# A minibinder for a Bacteroidota GreA/GreB domain protein

The target was a Bacteroidota protein containing a transcription elongation factor GreA/GreB C-terminal domain.

Target sequence: MAKKSTGLKEPKKSLKEKRNEKKLKRRKRKLSNVKISNKMIVSVLDFEELMRLIRSVESHCSTHFRAIQQLKANLLLADRVQPHEIPPDVVTMNSFVQLQRNDPTELNFCIQLVYPEYGNIRDHKVSVFSALGVAIFLRHIGDEVMYETWKTNNKVTITDIPFQPESNDNENWENLKIYTD

Starting binder: MENFIRLMAIMFEIFEEVAKEYPDGSLSFEELQEEMMKKFKKRMGGIVLTEKEKQAFFTLFPY

Co-folded model of the target and the binder:
């Protein structure tokens, strides 16, 4: 029973220790590319507002649009949390998102994920109801997503989230939204 | 907001109609926009969309 230099972890983990392990896991996902829980997590504010908008669309149109139905399904599957509990590597409403195309002849790009009324191609504001918007919403840095547009099937990788409102709980995202093209 | 959502739902329906008429994707993005606006004017009796509304709608169908 000699004293040992082993890496034995404390056997009695509290719930707080479990939360700390989750934070560490989140940091390591960028470094290891090891599959970790990919559970979608949505803030209650984004959930409620997006569901309200989806119900409004459904009340005006009987057509079931694939992107909106996918968005609805994702919202219902996601765990709902308070805004301050959203991981910093999750794409949320009003986030700025850096995307990399798989085609080396196309440029990488940065967009802001916005509510539908604020969509603006020249300002790089992408509606959450678009195919791209639905594909990236609630996804993580490092995720590869596919979406269909008018002429093509597309694939992009989420490489960064330069601004996430929940991580910057102040008015900075509103200032970014004010700029024009 | 509710009026914008109603117009957006109509534009989704119009997009589906244009996609059925041109299933091979033969239209450019500009031609798609022209076809969609033509159908919109026919349905909506001359309602004129603002530039902001056009930009918001055509963000839904990026090229």
């Amino acid at each position: 029973m000699a004293k040992k230099s082993t890496g034995l972890k404390e056997p009695k983990k509290s719930l707080k220790e479990k939360r700390n392990e989750k934070k560490l896991k989140r940091r390591k996902r960028k470094l290891s590319n090891v599959k970790i829980s990919n559970k979608m997590i949505v803030s209650v504010l984004d959930f409620e507002e997006l569901m309200r908008l989806i119900r409004s669309v459904e009340s005006h149109c009987s057509t079931h649009f694939r992107a909106i139905q996918q968005l609805k399904a994702n919202l219902l599957l996601a765990d709902r949390v308070q805004p301050h509990e959203i991981p910093p590597d999750v794409v949320t409403m009003n986030s700025f998102v850096q995307l990399q195309r798989n085609d080396p002849t196309e440029l990488n790009f940065c967009i802001q994920l916005v509510y539908p009324e604020y969509g603006n191609i020249r300002d790089h504001k992408v509606s959450v109801f678009s195919a791209l918007g639905v594909a990236i919403f609630l996804r993580h840095i490092g995720d590869e997503v596919m979406y269909e547009t008018w002429k093509t099937n597309n694939k992009v990788t989420i490489t960064d989230i330069p601004f996430q409102p929940e991580s910057n709980d102040n008015e900075n995202w509103e200032n970014l939204k004010i700029y024009t093209d | 907001m509710e009026n914008f959502i109603r117009l957006m739902a109509i534009m989704f329906e119009i997009f589906e109609e244009v996609a059925k008429e041109y299933p091979d994707g033969s239209l450019s993005f500009e031609e798609l926009q022209e076809e969609m606006m033509k159908k919109f004017k026919k349905r909506m009796g001359g309602i004129v969309l603002t530039e902001k509304e056009k930009q918001a709608f055509f963000t839904l169908f990026p090229y």

All structures and binding effects were computed, not measured, and reflect how a structure prediction model judged the interface.

## The first helix and the C-terminal end

The first candidate changed binder alanine 9 to glycine and phenylalanine 12 to isoleucine. Ala9 had touched target Cys61, and Phe12 target Phe65 and Ile68. Predicted affinity increased, making this the template for further substitutions. Ile12 met target His60, Cys61 and Phe65, while binder Glu13 gained a hydrogen bond to His60. Smaller side chains may have let the helix settle differently.

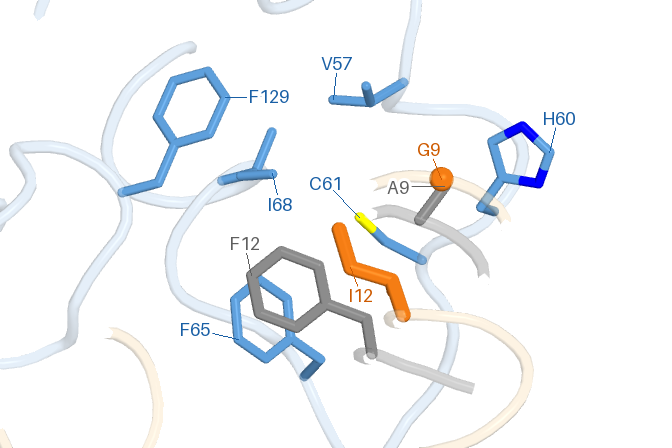
Phe12 to isoleucine and Ala9 to glycine near target Cys61 and Phe65, with old side chains gray, new ones orange and target residues blue. Dashes in these pictures mark polar contacts in a single prediction; the discussion ignores those that don't recur across predictions.

Next came glycine 9 to threonine and leucine 60 to serine. Gly9 had grazed target Val57 and His60; Leu60 had rested against target Phe65 and Phe129. The pair was probably harmful in silico and was dropped. Thr9 reached His60 and Ser60 hydrogen-bonded to target Ser127, perhaps poor compensation for the lost hydrophobic contacts.

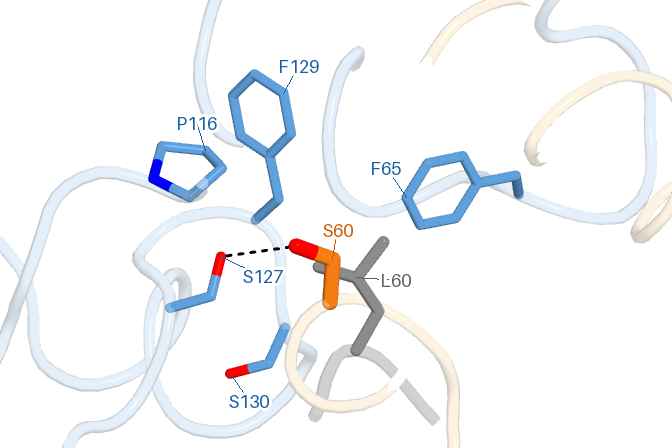
Leu60 to serine, with target Phe65, Ser127 and Phe129.

Proline 62 to leucine accompanied tyrosine 63 to histidine. Pro62 had skimmed target Thr149, and Tyr63 had touched target Val126. This candidate outperformed the template in silico and replaced it. Leu62 reached target Ile121, while His63 kept Val126 and formed a backbone hydrogen bond with target Leu132, plausibly anchoring the tail.

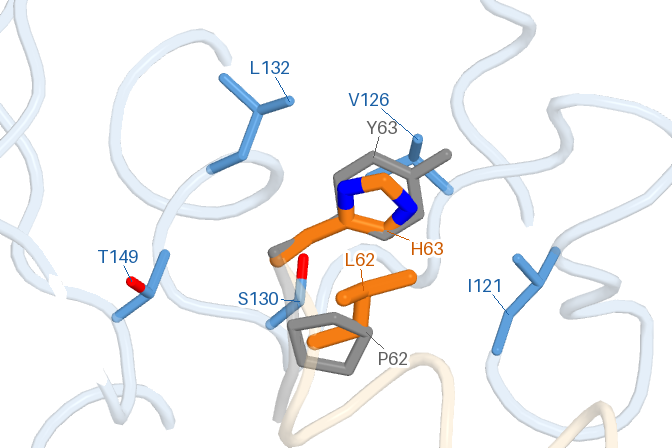
Tyr63 to histidine and Pro62 to leucine, with target Ile121, Val126 and Leu132.

## Around the target's His60–Phe65 segment

One candidate combined glutamate 13 to aspartate, glutamate 16 to asparagine, alanine 56 to glycine and phenylalanine 61 to leucine. On the target, Glu13 had contacted Cys61 and Ser62, Glu16 Thr63, Ala56 Glu117 and Gly119, and Phe61 Phe65. By the model, it was far less likely to bind, and it was discarded. No reliable complex emerged; glycine might have loosened the third helix, but no substitution was isolated.

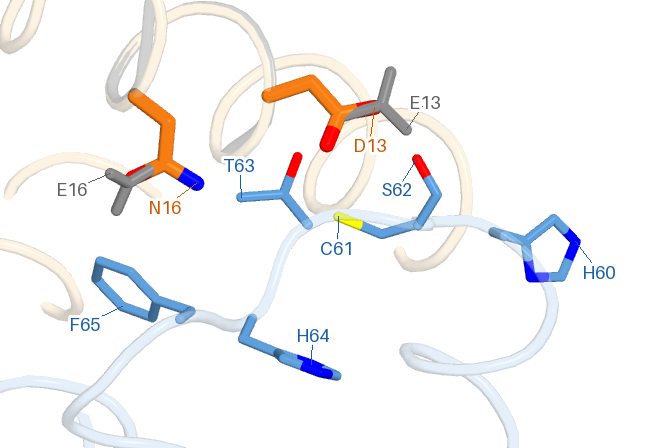
Glu13 to aspartate and Glu16 to asparagine, overlaid on the template's pose beside target Cys61, Ser62 and Thr63.

Glycine 9 to alanine was paired with phenylalanine 61 to proline. Gly9 had brushed target Cys61, and Phe61 had leaned on target Phe65. Predicted affinity fell sharply, so the template stood. The binder could not be placed with confidence. Alanine had been accommodated in the starting design, leaving helix-breaking proline the likelier cause.

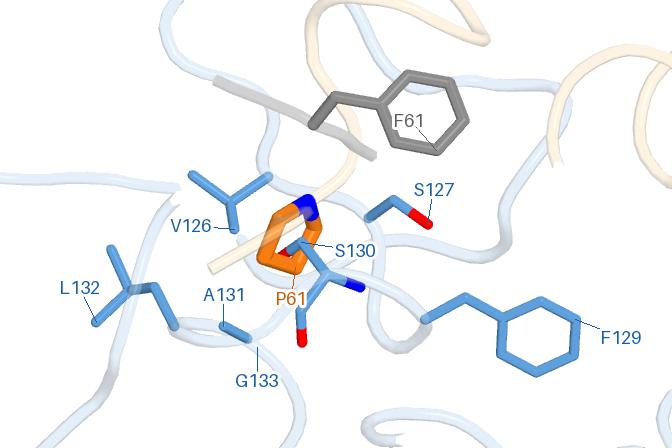
Phe61 to proline, overlaid on the template's pose near target Phe129 and Leu132.

Another candidate carried methionine 1 to serine, methionine 8 to leucine, glutamate 16 to asparagine and leucine 32 to methionine. On the target, Met1 had touched Glu117, Met8 Pro116 and Phe129, Glu16 Thr63, and Leu32 Trp150. Predicted affinity was higher, and all four were adopted. Leu8 retained Phe129 and Met32 retained Trp150. New hydrogen bonds, from Ser1's backbone to Glu117 and from Asn16 to Thr63 and the target's His64 backbone, may have contributed. Asn16 alone was thus unlikely to explain the earlier setback.

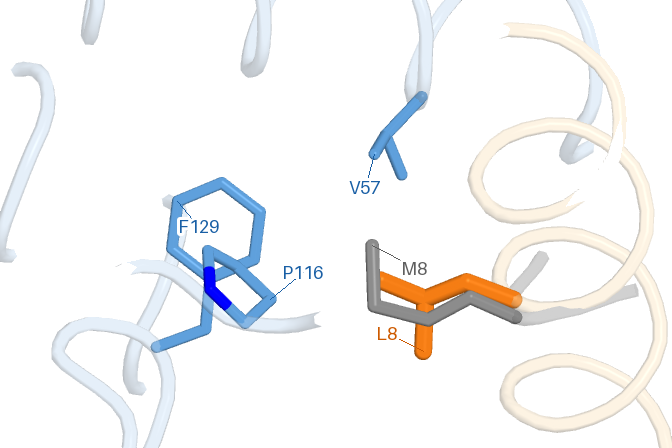
Met8 to leucine, with target Val57, Pro116 and Phe129.

## The target's aromatic residues and their surroundings

Phenylalanine 4 to valine, arginine 6 to serine, glutamine 55 to arginine and leucine 60 to phenylalanine came together. On the target, Phe4 had covered Pro116 and Glu117, Arg6 had met His60, Gln55 had grazed Gly119–Ile121, and Leu60 had contacted Phe65, Ser127 and Phe129. The set was predicted to be very harmful and was rejected. Its placement was uncertain; lost surface at positions 4 and 6 or crowding at 60 were possible causes.

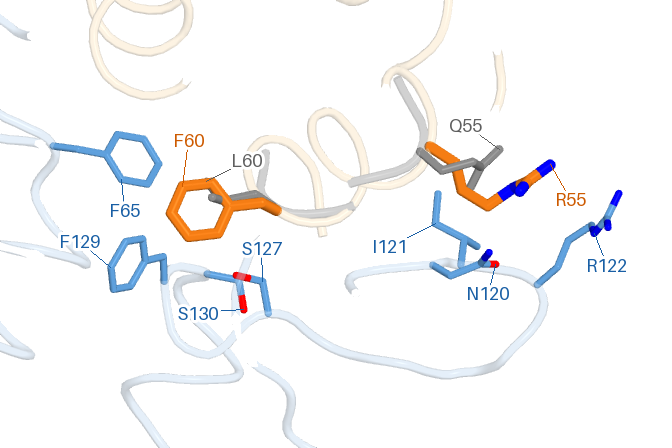
Leu60 to phenylalanine and Gln55 to arginine, overlaid on the template's pose with target Phe65, Asn120 and Phe129.

Alanine 19 to methionine and phenylalanine 61 to tryptophan altered residues touching target Trp150 and Phe65, respectively. The candidate underperformed in silico and was set aside. Both contacts survived, but binder Glu2 and Glu13 lost hydrogen bonds to target Ser56 and Ser62, suggesting that added bulk had shifted the first helix.

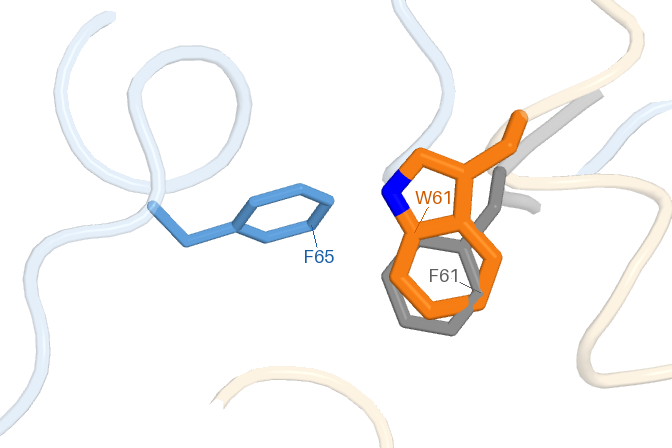
Phe61 to tryptophan, with target Phe65.

Leucine 8 to alanine was combined with leucine 27 to lysine. Leu8 had lain against target Phe129, and Leu27's backbone had hydrogen-bonded to target Trp150. Predicted affinity decreased steeply, and neither was kept. Ala8 made no lasting contact, Lys27 only brushed Trp150, and binder Leu60 lost target Phe65 and Ser127. Alanine was probably too short to support this hydrophobic cluster, though lysine may also have mattered.

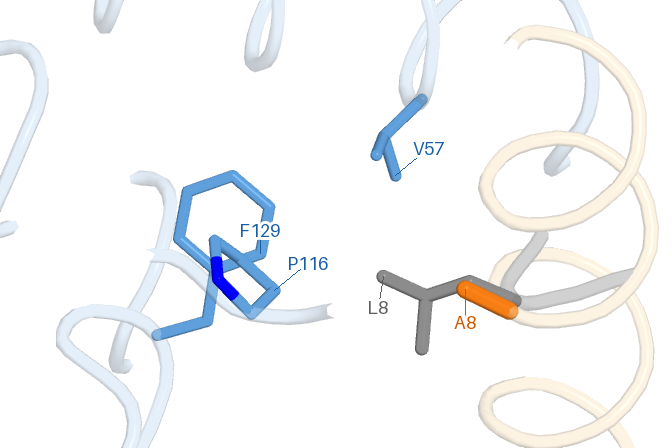
Leu8 to alanine, with target Val57, Pro116 and Phe129.

## Target His60, Phe129 and the Gly119–Ile121 loop

Arginine 6 to glutamate and glycine 9 to aspartate followed. Arg6 had rested on target His60, while Gly9 had skimmed His60 and Cys61. Binding was much less likely by the model, so the template remained. No dependable arrangement was found. Aspartate may have been too large and polar for so close an approach, although the charge reversal could also have contributed.

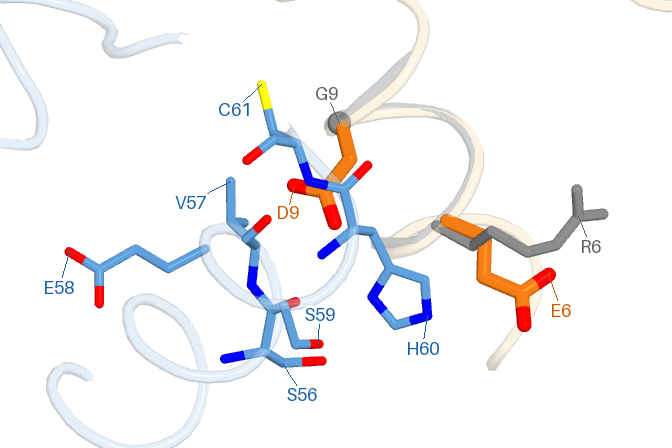
Gly9 to aspartate and Arg6 to glutamate, overlaid on the template's pose beside target Val57, His60 and Cys61.

The next candidate changed arginine 6 to lysine, at the contact with target His60, and glutamine 55 to threonine, where target Gly119–Ile121 had been lightly touched. The pair was predicted to be harmless but offered no clear gain and was not retained. Lys6 preserved the His60 contact, consistent with its similar length and charge, and Thr55 met target Asn120.

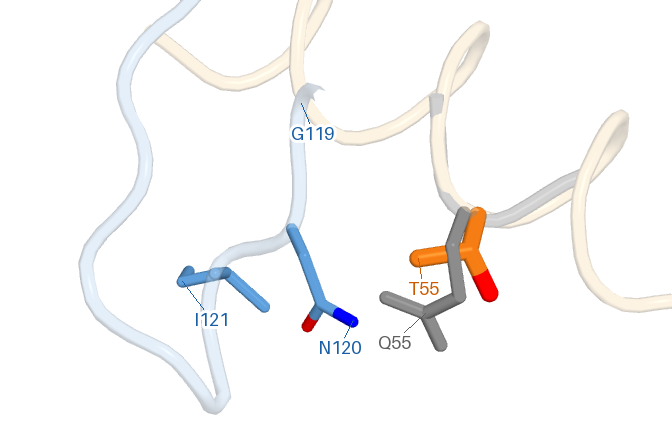
Gln55 to threonine, with target Gly119, Asn120 and Ile121.

Leucine 8 to glutamate came with asparagine 16 to serine. Leu8 had touched target Phe129, and Asn16 had hydrogen-bonded to target Thr63 and His64. Predicted affinity was far lower, and both were abandoned. The model could not position the binder reliably. Burying a charge beside Phe129 was presumably costly, and serine may have fallen short of asparagine's partners.

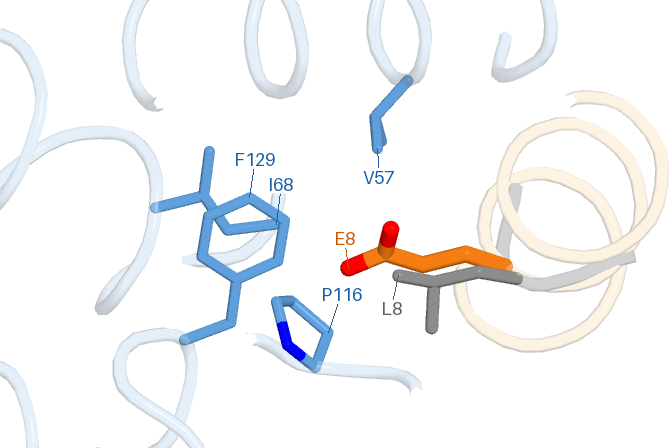
Leu8 to glutamate, overlaid on the template's pose with target Val57, Ile68 and Phe129.

Glutamine 55 to proline and leucine 62 to isoleucine affected residues that had, respectively, grazed target Gly119–Ile121 and rested on target Ile121. This candidate greatly underperformed in silico and went no further. No trustworthy complex was obtained; proline and beta-branched isoleucine could each have disturbed the third helix.

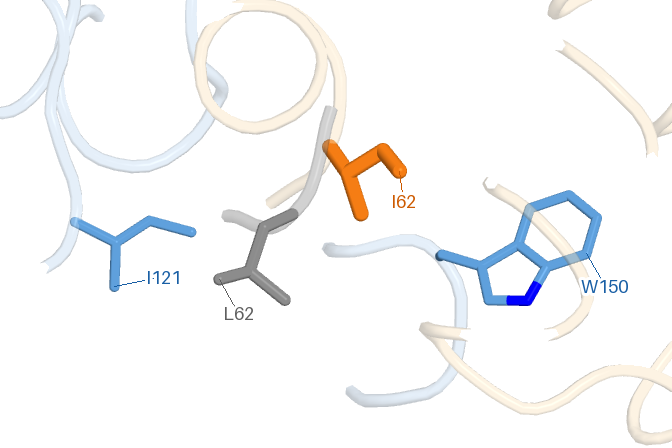
Leu62 to isoleucine, overlaid on the template's pose with target Ile121 and Trp150.

Glutamine 55 to asparagine joined phenylalanine 61 to leucine. Gln55 had brushed the target loop around Asn120, and Phe61 had contacted target Phe65. The combination was predicted to be helpful and became the template. Asn55 settled against Asn120 and Leu61 kept Phe65. Binder Leu27 and Phe29 reached target Lys151, and binder Lys52 reached target Tyr118, suggesting that smaller residues allowed a broader fit. Leu61 had also appeared in a rejected candidate, so it was not inherently unfavorable.

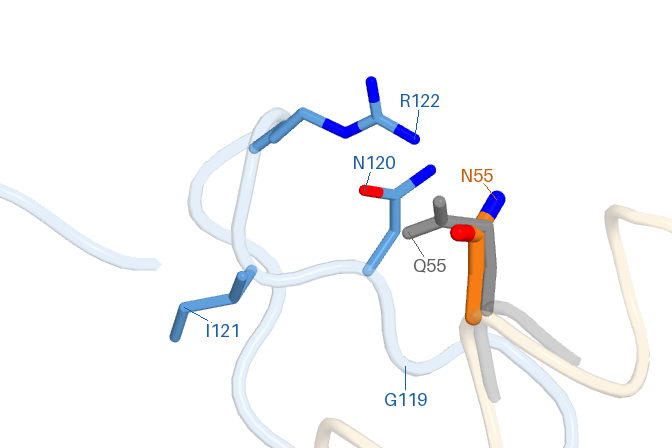
Gln55 to asparagine, with target Gly119, Asn120 and Ile121.

Glutamate 2 to aspartate was tested with leucine 8 to phenylalanine. Glu2 had skimmed target Ser56 and His60, while Leu8 had met target Phe129. Predicted affinity decreased, leaving the template unchanged. Asp2 only grazed Ser56. Phe8 added target Val57 and Ile68, but binder Phe15 lost target Phe65 and binder Asn16 lost its bond to target His64, as though the ring had displaced the helix.

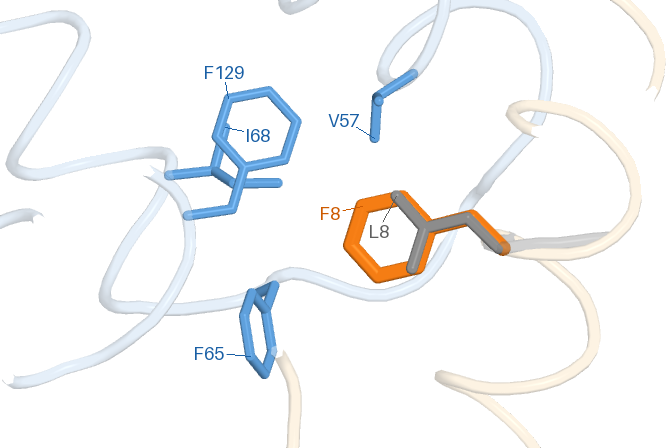
Leu8 to phenylalanine, with target Val57, Ile68 and Phe129.

## The interface as a whole

The best design was the candidate that introduced Asn55 and Leu61. Its interface was confidently modelled, and its predicted affinity was far higher than the starting binder's.

Final binder: SENFIRLLGIMIEIFNEVAKEYPDGSLSFEEMQEEMMKKFKKRMGGIVLTEKEKNAFFTLLLH

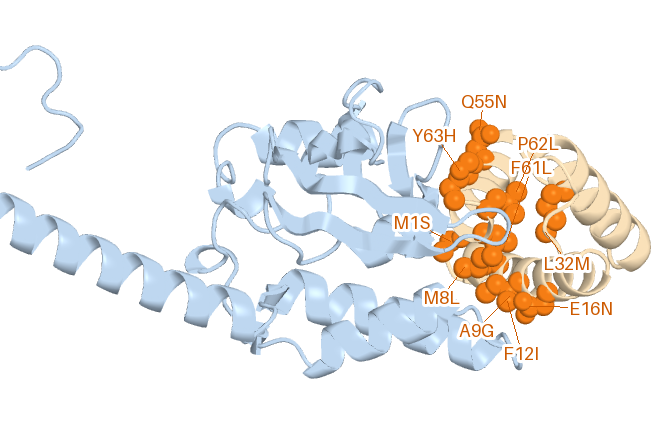
The final complex, with the target pale blue, the binder pale orange and side chains differing from the start as orange spheres.

Because substitutions came in groups, individual preferences remained inferences. The predictions favored medium-sized hydrophobic side chains at binder positions 8, 12, 60 and 61, facing target Phe65 and Phe129. Binder Phe4 covered target Pro116 and Glu117, and hydrophobic residues at binder positions 15, 27, 29, 32 and 62 surrounded target Trp150.

At the margins, the predictions favored a long basic residue at binder position 6, glycine at 9, and asparagine at 16 and 55. Binder Ala56, Thr59 and His63 supplied hydrogen bonds to the target backbone. They disfavored candidates with a very small, charged or aromatic residue at binder position 8, acidic residues at 6 and 9, serine or phenylalanine at 60, tryptophan at 61, or proline at 55 or 61.